A phenylalanine on a strand of the target, a predicted nuclease of the RNase H fold (HicB family) from Ruminococcus, marks one end of this binding site. Beyond it lie helices carrying both greasy and acidic side chains. The 65-residue minibinder meets this surface with its second and third helices. All structures and changes in binding here are predictions, not measurements.

Target sequence: MAKYAYPAIFKAEKSGYSVSFPDISGCFTQGDTLEEAKDNSKDALCLMLYDIEEKGEAIPEVSKLKEIQAKCKDIACIINCDTSEYRSHFKKLGLH

Starting binder: QSILEEAKAIVKSLKNSEFAKRIYKRLAKAYEAAEAMGDLEEALPMMEILLNLLKEMKEAEDANQ

Modelled complex:
């Protein structure tokens, strides 16, 4: 399945937001505004899941948003991604 | 050494660099977020994936000469 949804945590910094995904180890990004950080988080999530798909690894379990929000004061929301768009870009560039 | 420096060099060497520039920006933003959170080592897997994508793009351009 090429469509996914995972909770992300948006931590306010002095000049923007740092983003991490509790369920996706190593998946980080940031943005100067919340909207930019959300856009960048979709891209980061898709990249990590595309890599997991290509390696044939198990797709990580999805944590419940309420459980994530209960653990922190930061903004938490569900981020959707579709890895098929990423695959399409690679085909246009001739990457395999 | 610095993954950011290696990635930047690859982008400069690419003829069709728009997607490569987007890849580099994501690598830099992952580094910035991980540094701010004190988790640079946790960001290495994502940064290596991005660097490898840039290397593959360079290999593909070289093959199309």
């Amino acid at each position: 399945m090429a469509k996914y949804a995972y909770p992300a945590i948006f931590k306010a910094e002095k000049s923007g937001y740092s983003v991490s995904f509790p369920d996706i180890s190593g998946c980080f990004t940031q943005g100067d505004t919340l909207e930019e950080a959300k856009d960048n988080s979709k891209d980061a999530l898709c990249l990590m899941l595309y890599d997991i798909e290509e390696k044939g690894e198990a797709i990580p379990e999805v944590s419940k948003l309420k459980e994530i929000q209960a653990k922190c004061k930061d903004i938490a929301c569900i981020i959707n991604c579709d890895t098929s768009e990423y695959r399409s870009h690679f085909k246009k560039l001739g990457l395999h | 050494q610095s993954i950011l420096e290696e990635a930047k060099a690859i982008v400069k060497s690419l003829k069709n660099s728009e997607f490569a520039k987007r890849i580099y920006k994501r690598l830099a933003k992952a580094y910035e977020a991980a540094e701010a959170m004190g988790d640079l080592e946790e960001a290495l897997p994502m940064m290596e994936i991005l660097l490898n994508l840039l290397k593959e793009m360079k290999e593909a351009e070289d093959a199309n000469q």

A script picks the edits, and each trial applies them to the incumbent, the best binder so far.

## Leucine at 33

What does A33L do in the binder's second helix? It underperforms in silico. The original alanine rests against the target's Ser18 and Thr29, while the variant cannot be placed reliably. Leucine may be too bulky here.

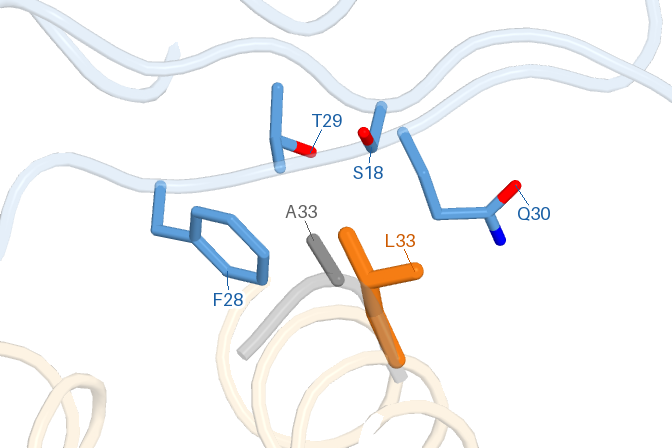
A33L near the target's Ser18, Phe28, Thr29 and Gln30, with the old side chain gray, the new one orange and target residues blue. Dashes in these pictures mark polar contacts in a single prediction; the text goes by what most predictions agree on, which may be fewer bonds.

## Positions 30, 32 and 60

How does A30G/E32A/A60T fare? Predicted binding is essentially unchanged, and the incumbent stays. Before and after, these positions only graze the target: 30 at Phe28 and Thr29, 32 at Gln30, and 60 around Leu95.

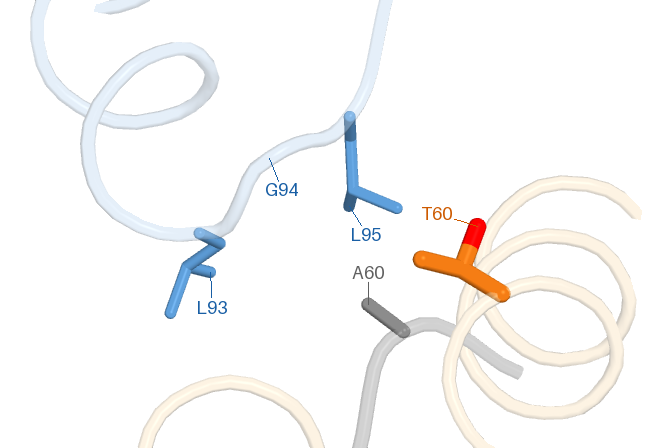
A60T beside the target's Leu93, Gly94 and Leu95.

## A pair of prolines

What about A33P/E56P, one proline in each contacting helix? The pair comes out behind in the prediction. Ala33 met the target's Ser18 and Thr29, and Glu56 brushed its Leu95, but the variant has no dependable placement. Proline lacks a backbone NH, so either edit could disrupt its helix.

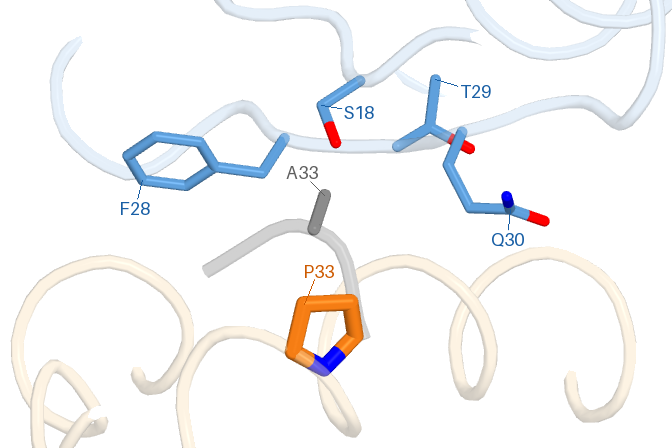
A33P, laid onto the earlier design's pose, near the target's Ser18, Phe28, Thr29 and Gln30.

## Neutralizing two glutamates

Does E32S/E42Q matter? The prediction hardly moves, and neither edit is kept. Ser32 skims the target's Gln30 as glutamate did, and Gln42, in the third helix, still leans on its Phe28. Neither charge appears essential in this design.

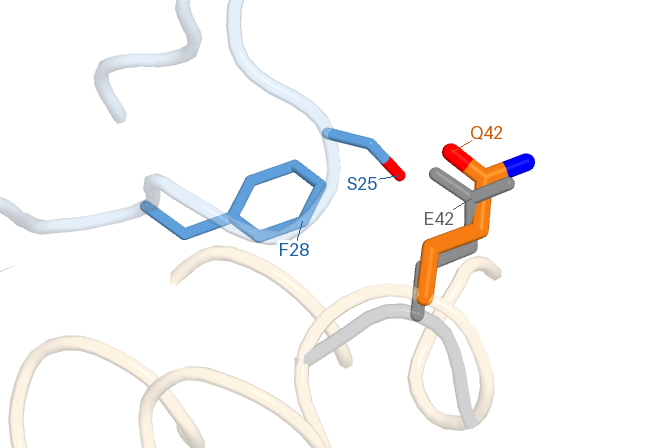
E42Q with the target's Ser25 and Phe28.

## Phenylalanine at 53

What happens with L53F in the third helix? It is predicted to strengthen binding greatly and becomes the incumbent. Leucine reached only the target's Phe90, whereas the ring also meets Leu47, Tyr50 and Asp51, probably filling a largely hydrophobic patch more completely. Elsewhere, the binder's Arg26 gains a hydrogen bond to the target's Thr29, though its Lys29 loses a salt bridge to Glu36.

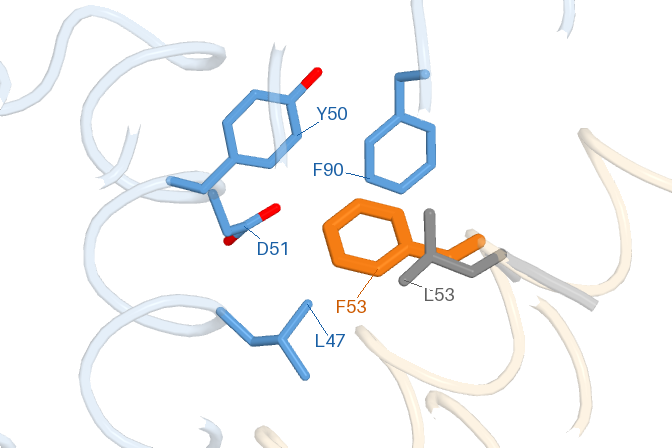
L53F among the target's Leu47, Tyr50, Asp51 and Phe90.

## Glutamate at 57

Can M57E work one helical turn further along? It falls far behind in the prediction. Methionine lay against the target's Leu93, while glutamate instead hydrogen-bonds to His89. That bond seems poor compensation for a lost hydrophobic contact.

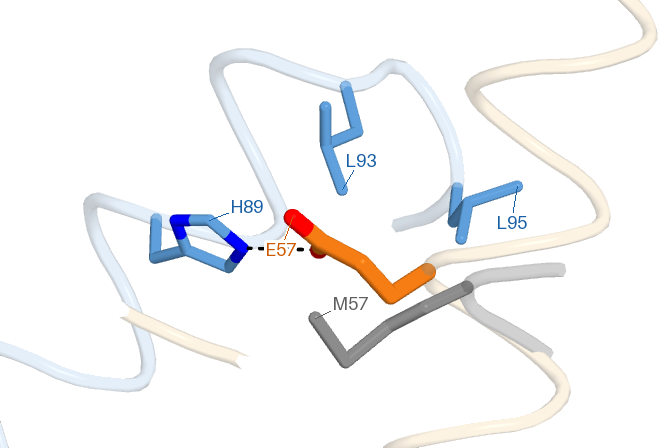
M57E near the target's His89, Leu93 and Leu95.

## Positions 29 and 57

How does the binder respond to K29I/M57P? It underperforms badly in silico, with no trustworthy arrangement on the target. Lys29 had hydrogen-bonded to the target's Gln30, which isoleucine's side chain cannot do, and Met57 had covered Leu93. Proline may also distort the third helix, so the blame cannot be divided.

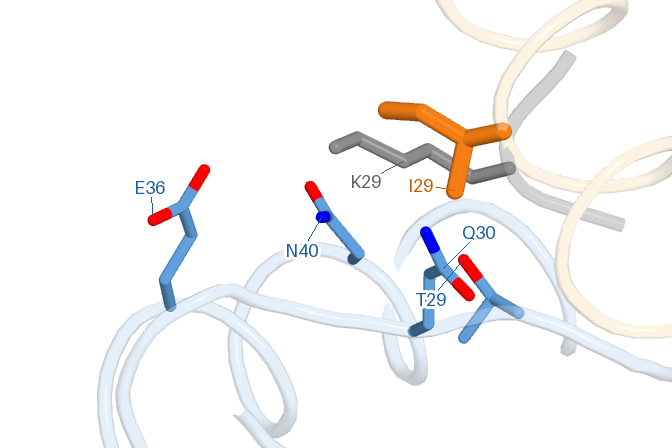
K29I near the target's Thr29, Gln30, Glu36 and Asn40.

## Positions 19 and 65

What comes of F19L/Q65N, in the second helix and at the binder's tail? The pair is predicted to weaken binding sharply, and its placement is uncertain. Phe19 had touched the target's Tyr86, His89, Phe90 and Leu93, while Gln65 made no lasting contact. Losing the ring could matter in this setting, but neither edit is tested alone.

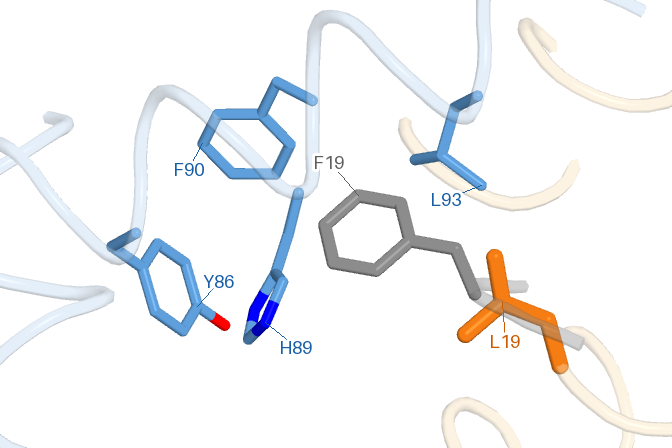
F19L near the target's Tyr86, His89, Phe90 and Leu93.

## Positions 39 and 49

And D39R/I49L, both in the third helix? This variant outperforms the incumbent in silico and replaces it. Arg39 lies against the target's Phe28, as aspartate did, and Leu49 keeps isoleucine's contact with Asp51 but loses Met48. Arginine may suit an aromatic neighbor better, and leucine generally favors helices, but the contacts do not show which edit helps.

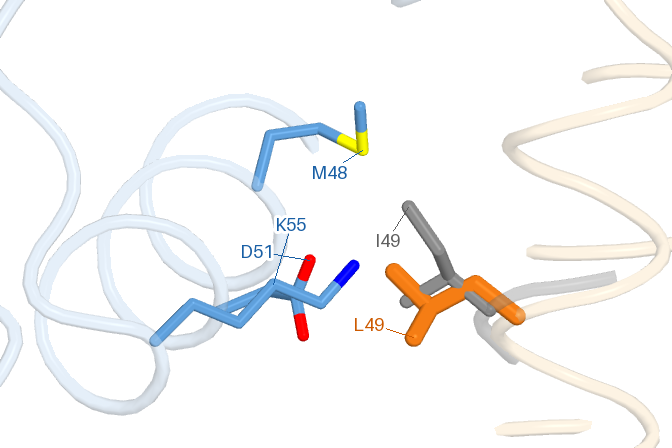
I49L beside the target's Met48, Asp51 and Lys55.

## Positions 26 and 37

What does R26N/M37K do to the second helix? It comes out behind in the prediction, and the binder shifts. Arg26's salt bridge to the target's Asp43 gives way to hydrogen bonds from asparagine to Asn40 and Asp43. Met37 had covered the target's Lys11, Ser18, Ser20 and Phe28, whereas lysine pairs with Glu13. The new polar links apparently cannot replace what is lost.

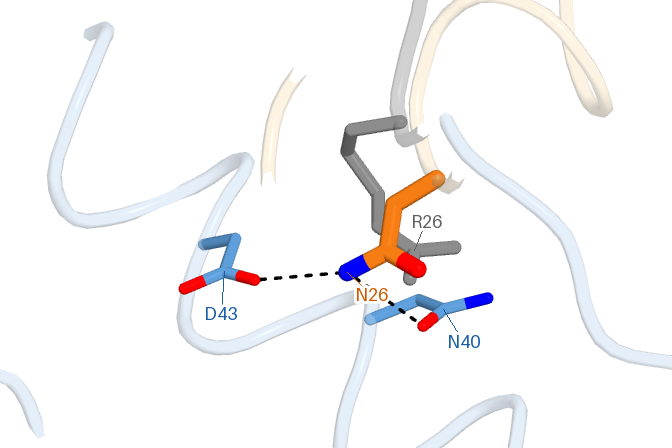
R26N near the target's Asn40 and Asp43, with the old binder laid onto the new pose.

## Positions 33 and 46

How does A33T/M46L compare? It lags far behind in the prediction. Thr33 hydrogen-bonds to the backbone of the target's Thr29 and touches Phe28, but gives up Ser18. In the third helix, Leu46 keeps the target's Met48 but loses methionine's contacts with Gly26 and Cys27. Either branched side chain may fit less snugly than its predecessor.

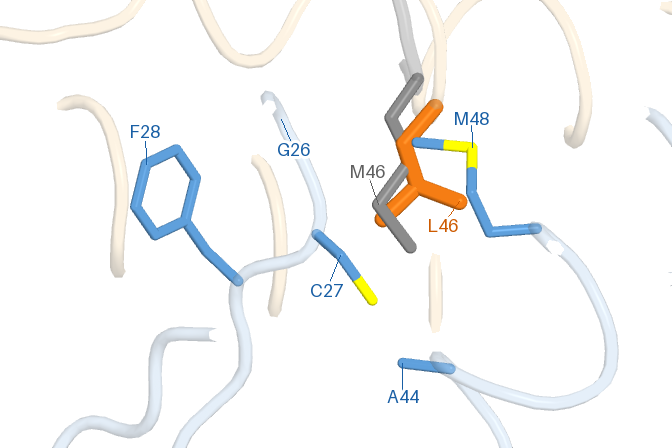
M46L among the target's Gly26, Cys27, Phe28, Ala44 and Met48.

## Aspartate at 42

Does E42D, a side chain shorter by one carbon, make a difference? It is predicted to weaken binding substantially. Both residues touch the target's Phe28, so the contacts leave the drop unexplained. Aspartate's shorter reach or lower helix propensity might contribute.

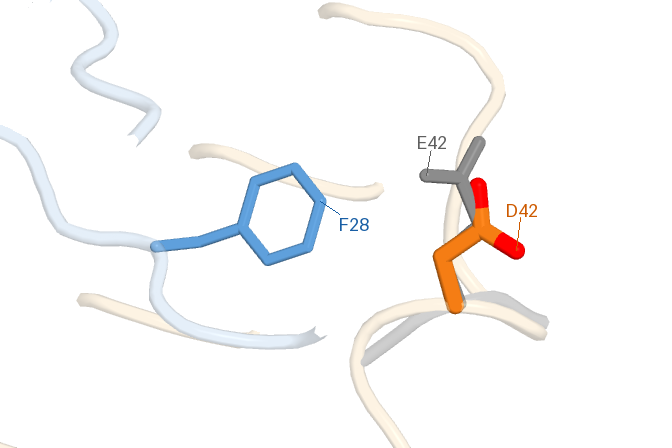
E42D beside the target's Phe28.

## Positions 42 and 49

What follows from E42Q/L49W? The variant underperforms by a wide margin in silico. Gln42 stays on the target's Phe28, while tryptophan leaves Asp51 for Leu47 and Phe90. The binder's Arg22 also loses salt bridges to the target's Asp43 and Glu85. E42Q seemed harmless in an earlier pairing, which points tentatively to tryptophan's bulk.

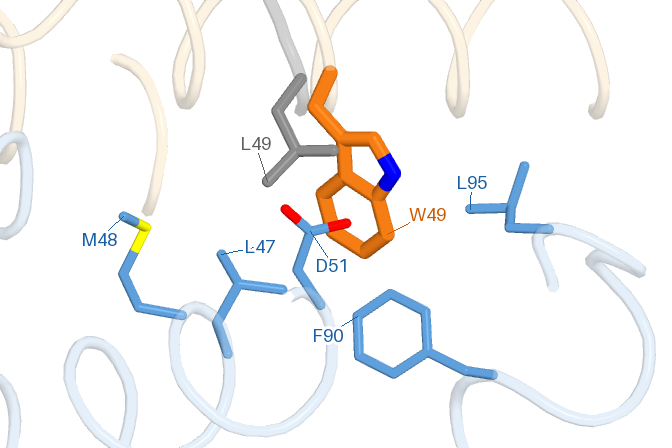
L49W among the target's Leu47, Met48, Asp51, Phe90 and Leu95.

## Serine at 57

Where does M57S land? It comes out behind in the prediction. Serine gives up methionine's contact with the target's Leu93 and only brushes Leu95. Together with the glutamate result, this suggests the position needs nonpolar reach.

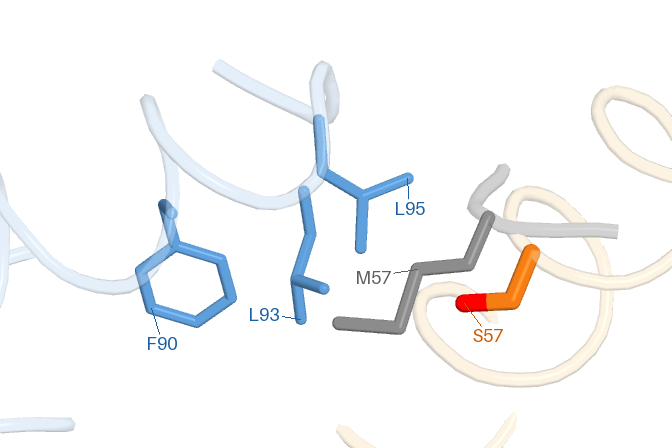
M57S near the target's Phe90, Leu93 and Leu95.

## Positions 42 and 60

What is the effect of E42K/A60G? Predicted binding weakens, and the binder moves on the target. Lys42 still meets the target's Phe28, and Gly60 remains marginal near Leu93 and Leu95, but the binder's Phe19 loses Phe90. The charge reversal or glycine's flexibility could be responsible, and the contacts do not settle which.

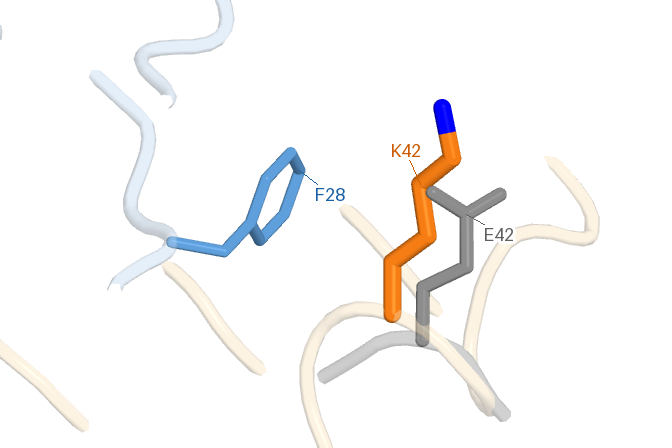
E42K beside the target's Phe28, with the old binder laid onto the new pose.

## Positions 19, 26 and 32

What does F19L/R26K/E32S bring to the second helix? It outperforms the incumbent in silico, and all three edits are kept. Leu19 retains only the target's Leu93, Lys26 keeps the Asp43 salt bridge while shedding arginine's other contacts, and Ser32 draws back from Gln30.

Meanwhile, the binder's Met46, Leu49 and Phe53 gain the target's Ala44, Leu47 and Leu95, respectively. Smaller side chains may let the third helix settle closer, though no single edit can be credited. F19L also appeared in a pair that fared poorly, so its effect may depend on its companions.

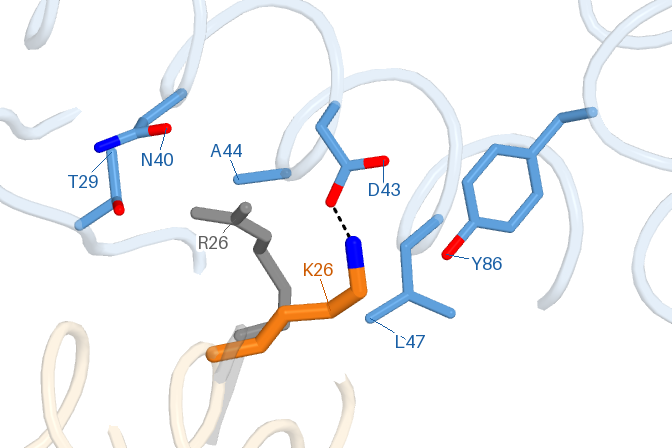
R26K among the target's Thr29, Asn40, Asp43, Ala44, Leu47 and Tyr86.

## Position 33 again

How does A33L behave in this incumbent? It is predicted to weaken binding severely. Leucine keeps the target's Ser18 but trades Thr29 for Gln30, and the binder's Ala30 and Ala34 both lose Phe28. The larger side chain probably props the helix away from the strand.

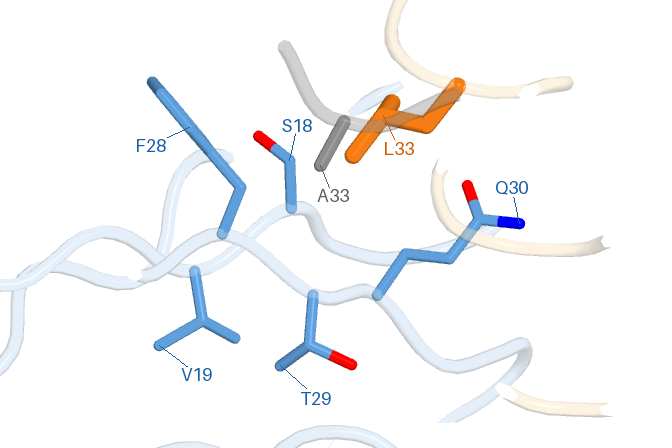
A33L among the target's Ser18, Val19, Phe28, Thr29 and Gln30.

## What this target wants

The best design carries F19L/R26K/E32S/D39R/I49L/L53F. It comes out far ahead of the start in the prediction, with a confidently modelled interface.

Final binder: QSILEEAKAIVKSLKNSELAKRIYKKLAKAYSAAEAMGRLEEALPMMELLLNFLKEMKEAEDANQ

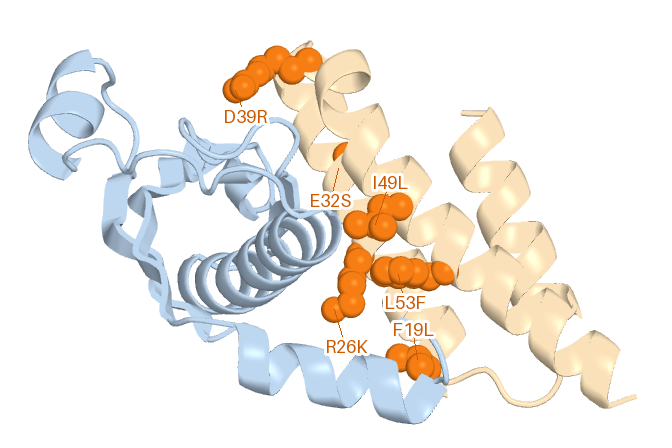
The final complex, with the target pale blue, the binder pale orange and side chains that differ from the start as orange spheres.

The predictions favor a close fit around the target's Phe28, supplied by the binder's Ala30, Ala34, Met37, Arg39, Glu42 and Ala43. Next door, binder position 33 does best as alanine against the target's Ser18 and Thr29. Position 42 appears to tolerate glutamine, but not aspartate.

Along the target's helices, they favor hydrophobic coverage. Phenylalanine at binder position 53, against Leu47 and Phe90, is the clearest single gain. The binder's Met46, Leu49 and Leu50 also gather around the target's Leu47, while Leu19 covers Leu93 and position 57 prefers methionine to the polar replacements tried. The better designs also keep a positive side chain at 26, paired with the target's Asp43.

The predictions argue against bulk at 33 and, less directly, against tryptophan at 49, prolines within the helices, and trading nonpolar contact for a new hydrogen bond or salt bridge.